The target is the bacterial ribosomal silencing factor RsfS: MNVEEKAKRCAELAGDYKAEQIVLLNVQGLCSYADYFVICSGRSTRQVQGIADHIEQEMKKHGIRPLGVEGLREGHWVLMDYDDVIVHIFYEPIREIYDLEGLWIDAKTEYLSTVQG

The starting design is a 94-residue helical minibinder: MIREVLEELKEVAEELIEETDDPKYKKALYYAHAYLVEAQAKGPSKAIIKEILEYLKKNNLDELLDILVDFIEENEDEEFYKKLAEIAEEVVSQ

A model of the two together, with the target as the first chain:
């Protein structure tokens, strides 16, 4: 599975668990530690945790485990490190505060709200 | 441990965010906090710490920068931190 396929798979899995405002950022050449960010929202801290657990469980079926997971206990901002892909799952109000998309404004952006491919 | 200083920097950034009414400074602090969260999750490599140092310097976030630089220098008897100290000196001098 190449990096773009891995990122899209994480985004699809987030959508399966009803994540909102799912965005892929291609940060190749902009970020020194990743190639893609997947950014999405949950409407509650419990949904954020559920999205993260769903992604982890489904990716594990493909033999892909995260190198690290941060923030899962609180469910405010979960970061899942899939090496060249970083998944950010925000409780909705927290996402608006940090505005990671603004930090990486030069990144090529793809929106996956019910999008096919 | 660098993870402990990164946690301290996150806490200081949160305090500064609460204390300031300057929207530009507040936005810079939120982005700094985001870098620190990623460093904790990713594991603090020399590359990500360099990126943090550069961001802090570029945005005049001196309180955070000083804490990180001081920590690096206090630990430069270890090879990892010795290399980081060289990077920090280059960043600060620019």
């Amino acid at each position: 599975m190449n990096v773009e396929e891995k990122a899209k798979r994480c985004a699809e899995l987030a959508g399966d668990y009803k994540a909102e405002q799912i965005v892929l950022l291609n940060v190749q050449g902009l970020c020194s530690y990743a190639d893609y960010f997947v950014i999405c929202s949950g409407r509650s801290t419990r949904q954020v945790q559920g999205i993260a657990d769903h992604i982890e469980q489904e990716m594990k079926k493909h033999g892909i485990r995260p190198l690290g997971v941060e923030g899962l206990r609180e469910g405010h901002w979960v970061l899942m490190d899939y090496d060249d892909v970083i998944v950010h799952i925000f409780y909705e109000p927290i996402r608006e505060i940090y505005d990671l998309e603004g930090l990486w404004i030069d990144a090529k952006t793809e929106y996956l709200s019910t999008v096919q491919g | 441990m660098i993870r402990e200083v990164l946690e301290e920097l996150k806490e200081v950034a949160e305090e500064l965010i609460e204390e300031t009414d300057d929207p530009k400074y507040k936005k810079a602090l939120y982005y700094a906090h985001a870098y620190l969260v990623e460093a904790q999750a990713k594991g603090p490599s020399k590359a990500i710490i360099k990126e943090i140092l550069e961001y802090l310097k570029k945005n005049n976030l001196d309180e955070l920068l000083d804490i990180l630089v001081d920590f690096i220098e206090e630990n430069e008897d270890e090879e990892f931190y010795k290399k980081l100290a060289e990077i920090a000196e280059e960043v600060v001098s620019q």

The site on RsfS spans a sheet, a helix and nearby loops. The binder's second helix lies across it, with K27, Y30, Y31, H33 and Y35 meeting the target stretch from I97 to L103. Binder A34, V37, E38 and A41 face the sheet around target W77, L79 and H88, and binder K42 reaches the acidic D81 and D83. From the third helix, I48 and E51 touch a target loop at Y33 and S32.

Every structure here is a prediction and every outcome a comparison between predictions, with nothing measured. Each mutant is built on and compared with the best design so far, called the template.

## Mutant 1: E51M

Binder E51, on the third helix, hydrogen bonds to target S32. With methionine in its place, computed binding goes down. No reliable pose emerges, but a plausible cause is the loss of a polar tip to pair with the serine.

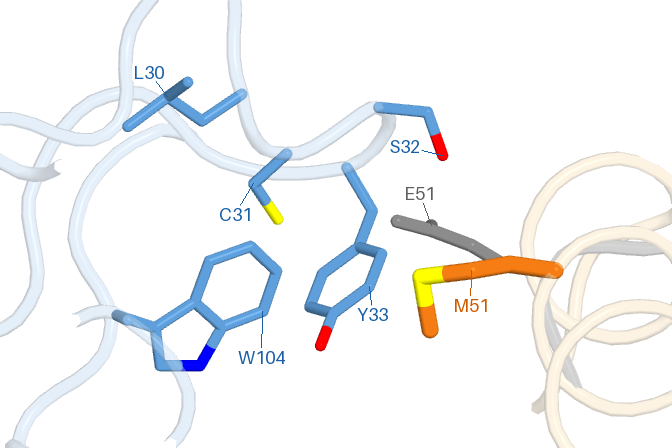
E51M overlaid on the template's pose, with the old side chain gray, the new one orange and target residues, including S32 and Y33, blue. In every panel, a dashed line is a polar contact in that particular model; the description keeps to bonds found in a majority of the models.

## Mutant 2: R3E

This substitution reverses a charge on the binder's first helix, where R3 has no lasting contact with the target. Predicted binding is essentially unchanged, and the template stays. Glutamate finds no steady partner either, which probably explains the indifference.

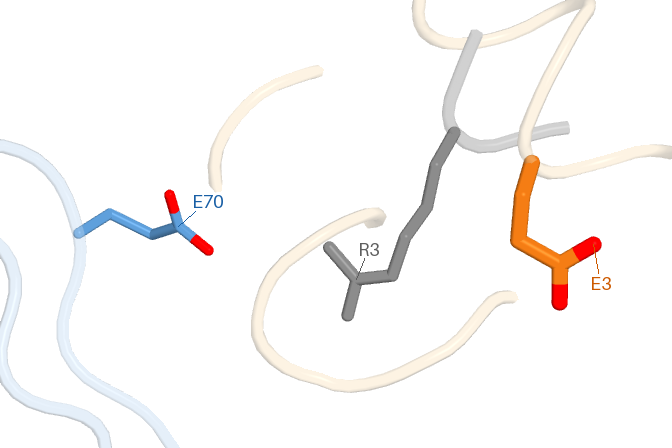
R3E, shown with target E70.

## Mutant 3: Y35R and E51P

Binder Y35 rests against target L103, while E51 bonds to target S32. The double mutant is predicted to bind more weakly, and its placement is uncertain. Arginine brings charge to a hydrophobic contact and proline can disrupt a helix, so either could be responsible.

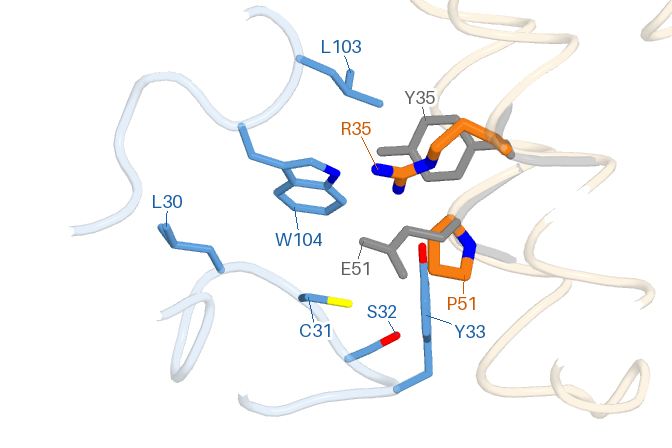
Y35R and E51P overlaid on the template's pose, with target S32, Y33, L103 and W104.

## Mutant 4: E51Q

Here the binder glutamate that bonds to target S32 becomes its neutral amide. Computed binding goes up, and E51Q joins the template.

Q51 keeps that hydrogen bond and adds bonds to the backbone of target L30 and S32. Elsewhere, binder Y35 gains contact with target Y33, and binder K42 with target I86. Glutamine can donate hydrogen bonds as well as accept them, which likely suits a loop with exposed backbone.

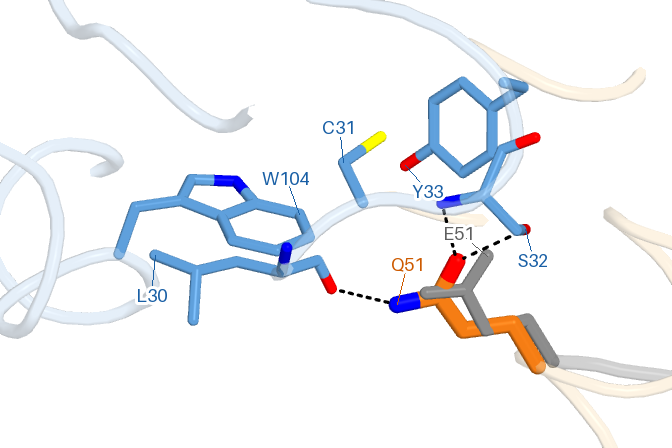
E51Q beside target L30, C31, S32 and Y33.

## Mutant 5: Y31R and E38G

Binder Y31 lies against target D99, G102 and L103, hydrogen bonding to the D99 side chain and nearby backbone. Binder E38 bonds to target Y33 and H88 and touches L79. Replacing both sends computed binding sharply down, leaving no dependable pose. Losing the aromatic ring could be costly, as could glycine, which fills no space and tends to loosen helices.

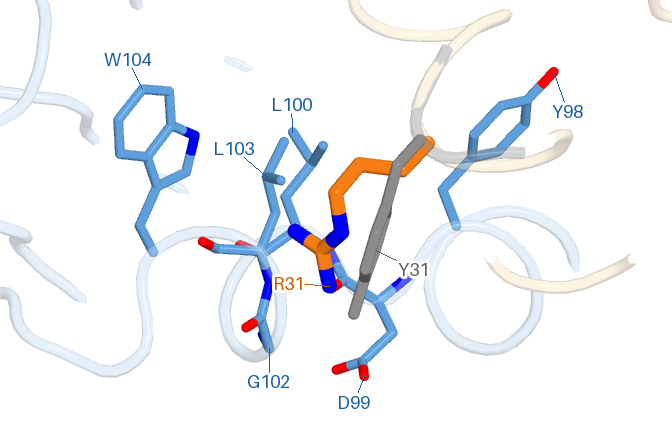
Y31R overlaid on the template's pose, near target D99, G102 and L103.

## Mutant 6: H33W and K42W

Binder H33 hydrogen bonds to target Y98, and binder K42 forms salt bridges with target D81 and D83. With tryptophan at both positions, the mutant is predicted to bind much more weakly. It cannot be placed with confidence. The lost positive charge and the added bulk are both reasonable suspects.

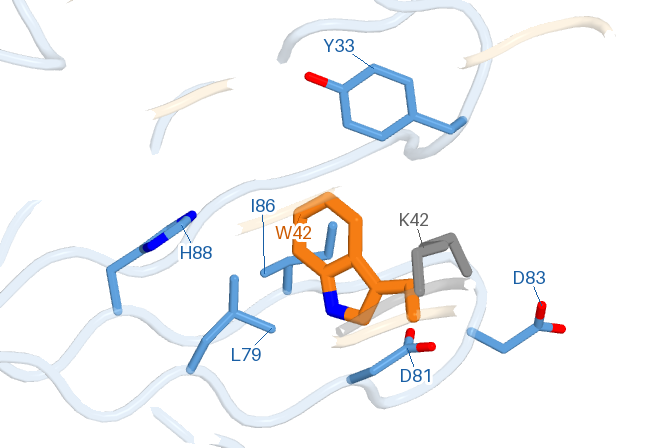
K42W overlaid on the template's pose, near target Y33, D81, D83 and I86.

## Mutant 7: A41L

The binder's small A41, on the second helix, touches E70 and L79 on the target's sheet. Leucine raises computed binding by a large margin and is carried forward.

L41 retains both contacts and extends to target G68, V69 and D81, although binder E38 no longer touches L79. The longer hydrophobic side chain probably fills space that alanine leaves empty. Even acidic neighbors offer carbon atoms to pack against.

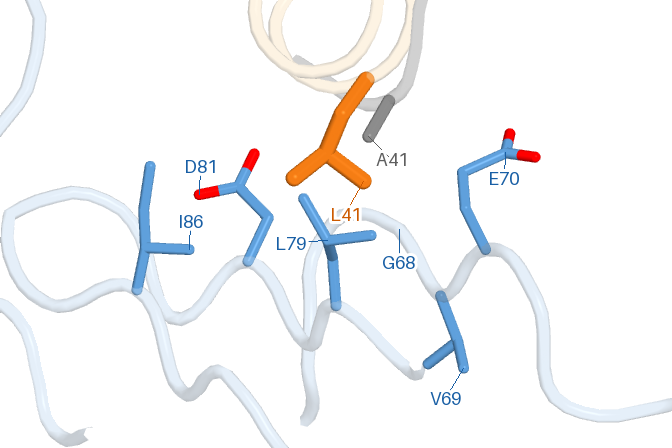
A41L among target G68, V69, E70, L79 and D81.

## Mutant 8: H33W and E38V

Both substitutions replace hydrogen bonding residues: binder H33 pairs with target Y98, and binder E38 with target Y33 and H88. Computed binding falls steeply, and no trustworthy pose remains. H33W has now appeared in two much weaker predictions, but never alone, and the short, branched valine could equally be at fault.

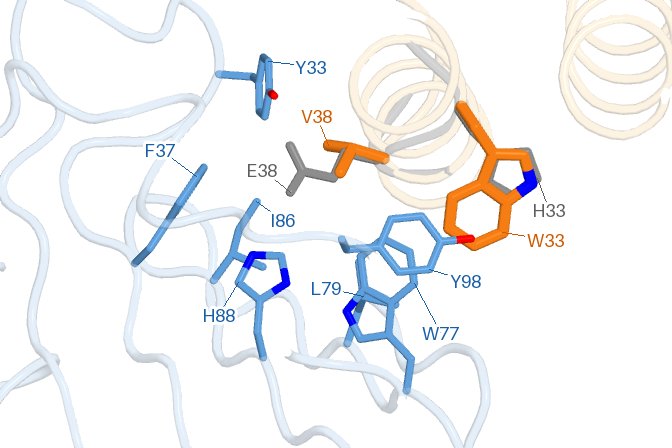
H33W and E38V overlaid on the template's pose, with target Y33, W77, H88 and Y98.

## Mutant 9: Y35H

In the template, binder Y35 nestles against target Y33, L103 and W104. Histidine leaves predicted binding about level, so the template keeps its tyrosine.

H35 still touches L103 and W104 and now hydrogen bonds to Y33. Meanwhile binder E38 loses its bonds to target Y33 and H88, amid other shifts in packing. The gains and losses may cancel, as though positions 35 and 38 compete for the same tyrosine.

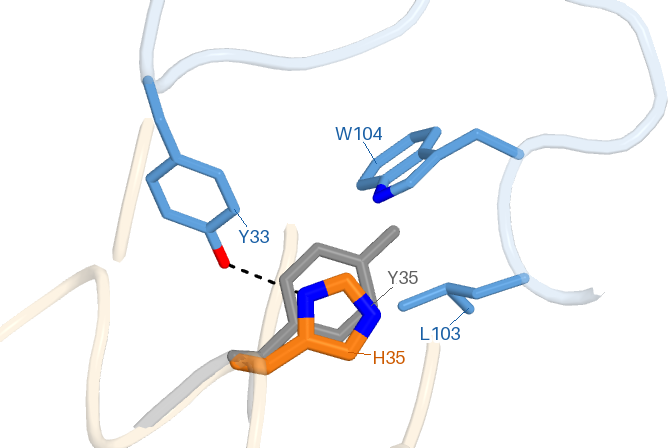
Y35H with target Y33, L103 and W104.

## Mutant 10: Y31V and Q51T

Binder Y31 hydrogen bonds to target D99 and L103, and binder Q51 to the target loop at L30 and S32. Shortening both gives a mutant predicted to bind far more weakly, with no settled pose. Valine and threonine may lack the reach for those partners, and neither favors a helix, but their effects cannot be separated.

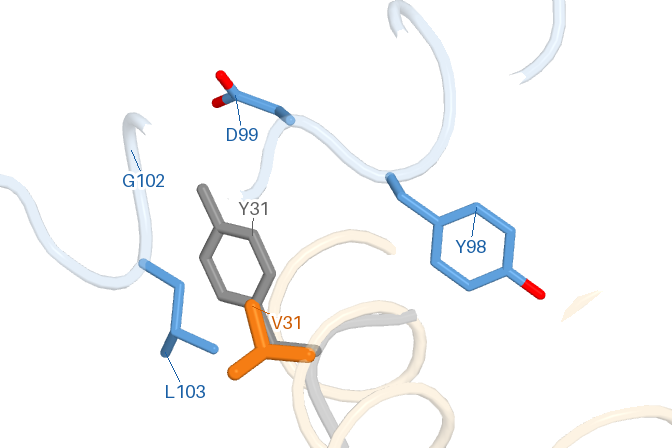
Y31V overlaid on the template's pose, with target Y98, D99, G102 and L103.

## Mutant 11: E38M

Binder E38 both touches and hydrogen bonds to target Y33 and H88. When it becomes methionine, computed binding goes down.

M38 lies against Y33, I86 and H88 without those bonds, and binder Y35 loses contact with target Y33 and W104. In this template, hydrophobic packing apparently does not repay what is lost.

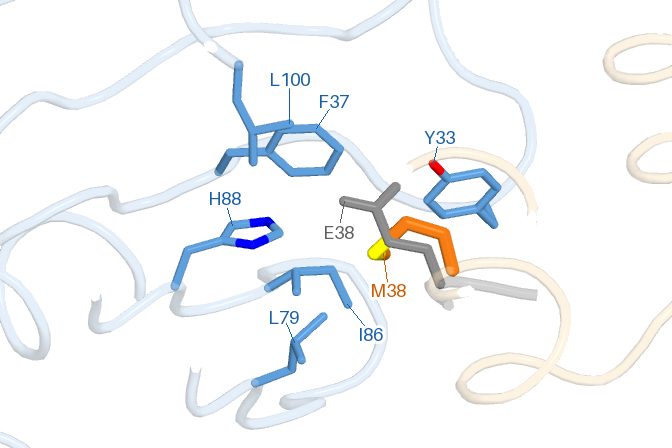
E38M among target Y33, F37, I86 and H88.

## Mutant 12: Y31H and Y35W

Two binder tyrosines change rings: Y31, which contacts target D99, G102 and L103, and Y35, which contacts target Y33, L103 and W104. The result is weaker predicted binding.

W35 keeps the same partners. H31 bonds to the backbone of target Y98 and D99 and still touches L103, but gives up the bonds to the D99 side chain and L103 backbone. Binder E38 and L41 also lose some packing. Either the smaller ring at 31 or the larger one at 35 might unsettle the helix's fit.

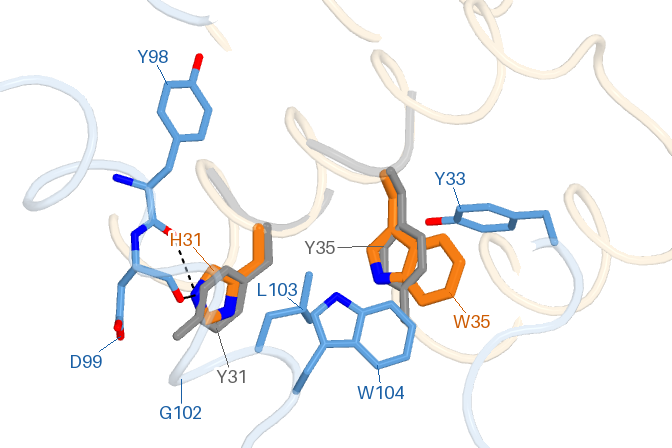
Y31H and Y35W with target Y33, D99, L103 and W104.

## Mutant 13: L41V

Binder L41 spans target G68, V69, E70, L79 and D81. Trimming it to valine causes a large drop in computed binding. V41 reaches only E70 and L79, just as alanine does, which suggests that this position needs length as well as hydrophobicity.

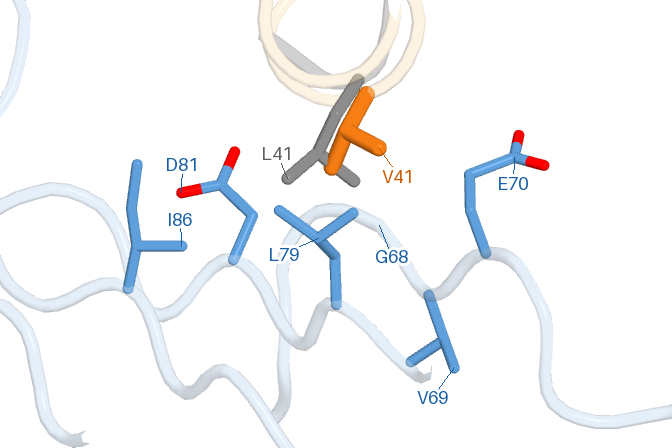
L41V with target G68, V69, E70, L79 and D81.

## Mutant 14: Y35H and E38M

Binder Y35 and E38 share target Y33, with Y35 also touching L103 and W104, and E38 bonding to H88. With both replaced, the mutant is predicted to bind more tightly and becomes the template.

H35 hydrogen bonds to Y33 and touches W104, while M38 settles among target Y33, F37, H88 and W104. Binder L41 trades target G68 and V69 for I86. Separately, Y35H is neutral and E38M unfavorable, so the gain belongs to the pair. Histidine probably takes over the bond to Y33, freeing position 38 for a flexible hydrophobic side chain among the rings.

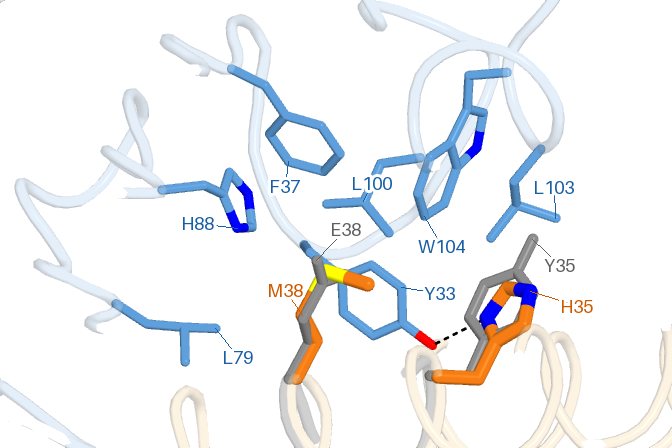
Y35H and E38M with target Y33, F37, H88 and W104.

## Mutant 15: Y30F and I48S

Binder Y30 leans on target I97 and Y98, and binder I48 on target S32 and Y33. Computed binding drops heavily for this pair, and the pose becomes uncertain. Serine removes much of a hydrophobic side chain while phenylalanine removes only a hydroxyl, making I48S the likelier cause on chemical grounds, though neither is tested alone.

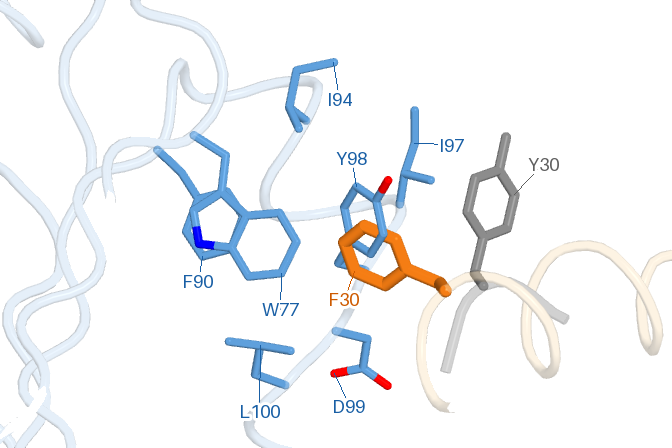
Y30F overlaid on the template's pose, near target W77, I97 and Y98.

## Mutant 16: Y31H

Binder Y31 hydrogen bonds to the target's D99 side chain and to the backbone of D99 and L103. Histidine makes no appreciable difference to predicted binding, and Y31 stays.

H31 bonds to the backbone of target Y98 and D99 and touches L103, which binder Y55 now also contacts. A smaller hydrogen bonding ring seems sufficient. That casts suspicion on Y35W in mutant 12, although the template there is different.

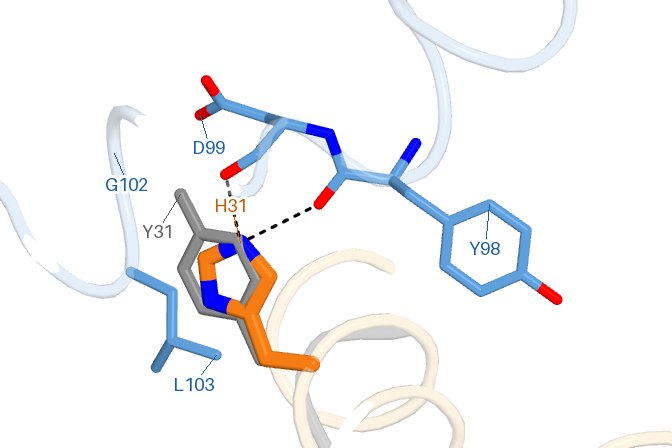
Y31H with target Y98, D99, G102 and L103.

## Mutant 17: L41Y

Binder L41 now sits against target E70, L79, D81 and I86. The tyrosine mutant is predicted to bind much more weakly, so leucine remains.

Y41 hydrogen bonds to the backbone of target L67 and G68 but loses E70 and I86, and binder V37 comes away from target L79. The ring is probably too bulky to sit as leucine does, and its new bonds do not appear to compensate.

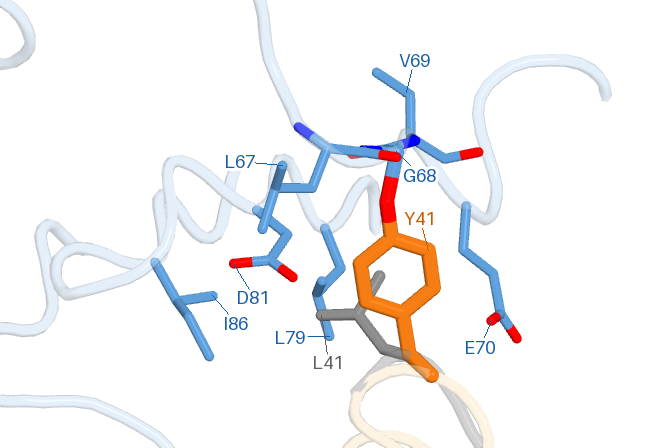
L41Y among target L67, G68, E70, L79, D81 and I86.

## The resulting design

The best design carries Y35H, E38M, A41L and E51Q, and is predicted to bind far more tightly than the starting one.

Its sequence is: MIREVLEELKEVAEELIEETDDPKYKKALYYAHAHLVMAQLKGPSKAIIKQILEYLKKNNLDELLDILVDFIEENEDEEFYKKLAEIAEEVVSQ

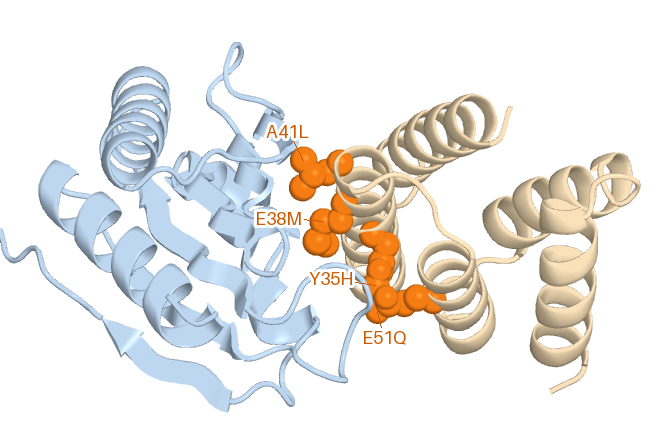
The final complex, with RsfS pale blue, the binder pale orange and the side chains from Y35H, E38M, A41L and E51Q as orange spheres.

## What RsfS wants from a binder

The predictions favor a helix with well-sized hydrophobic side chains over the target's sheet. Binder position 41 is the clearest case: leucine suits the surface around target L79, while alanine and valine appear too short and tyrosine too large. Positions 35 and 38 are best chosen together, since methionine among the target's aromatic rings helps when histidine is there to bond to target Y33, and hurts beside the original tyrosine.

Around this core, the predictions favor side chains that hydrogen bond to target backbone: glutamine at 51 for the S32 loop, and tyrosine or histidine at 31 for the region around D99. The best design also retains Y30 and H33 against target Y98, K42 beside target D81, and I48 against target Y33, though none of these is changed in isolation.

The predictions argue against methionine at 51. With less certainty, because each comes with a second substitution, they also discourage arginine or valine at 31, arginine at 35, tryptophan at 33, 35 or 42, glycine or valine at 38, serine at 48, and proline or threonine at 51.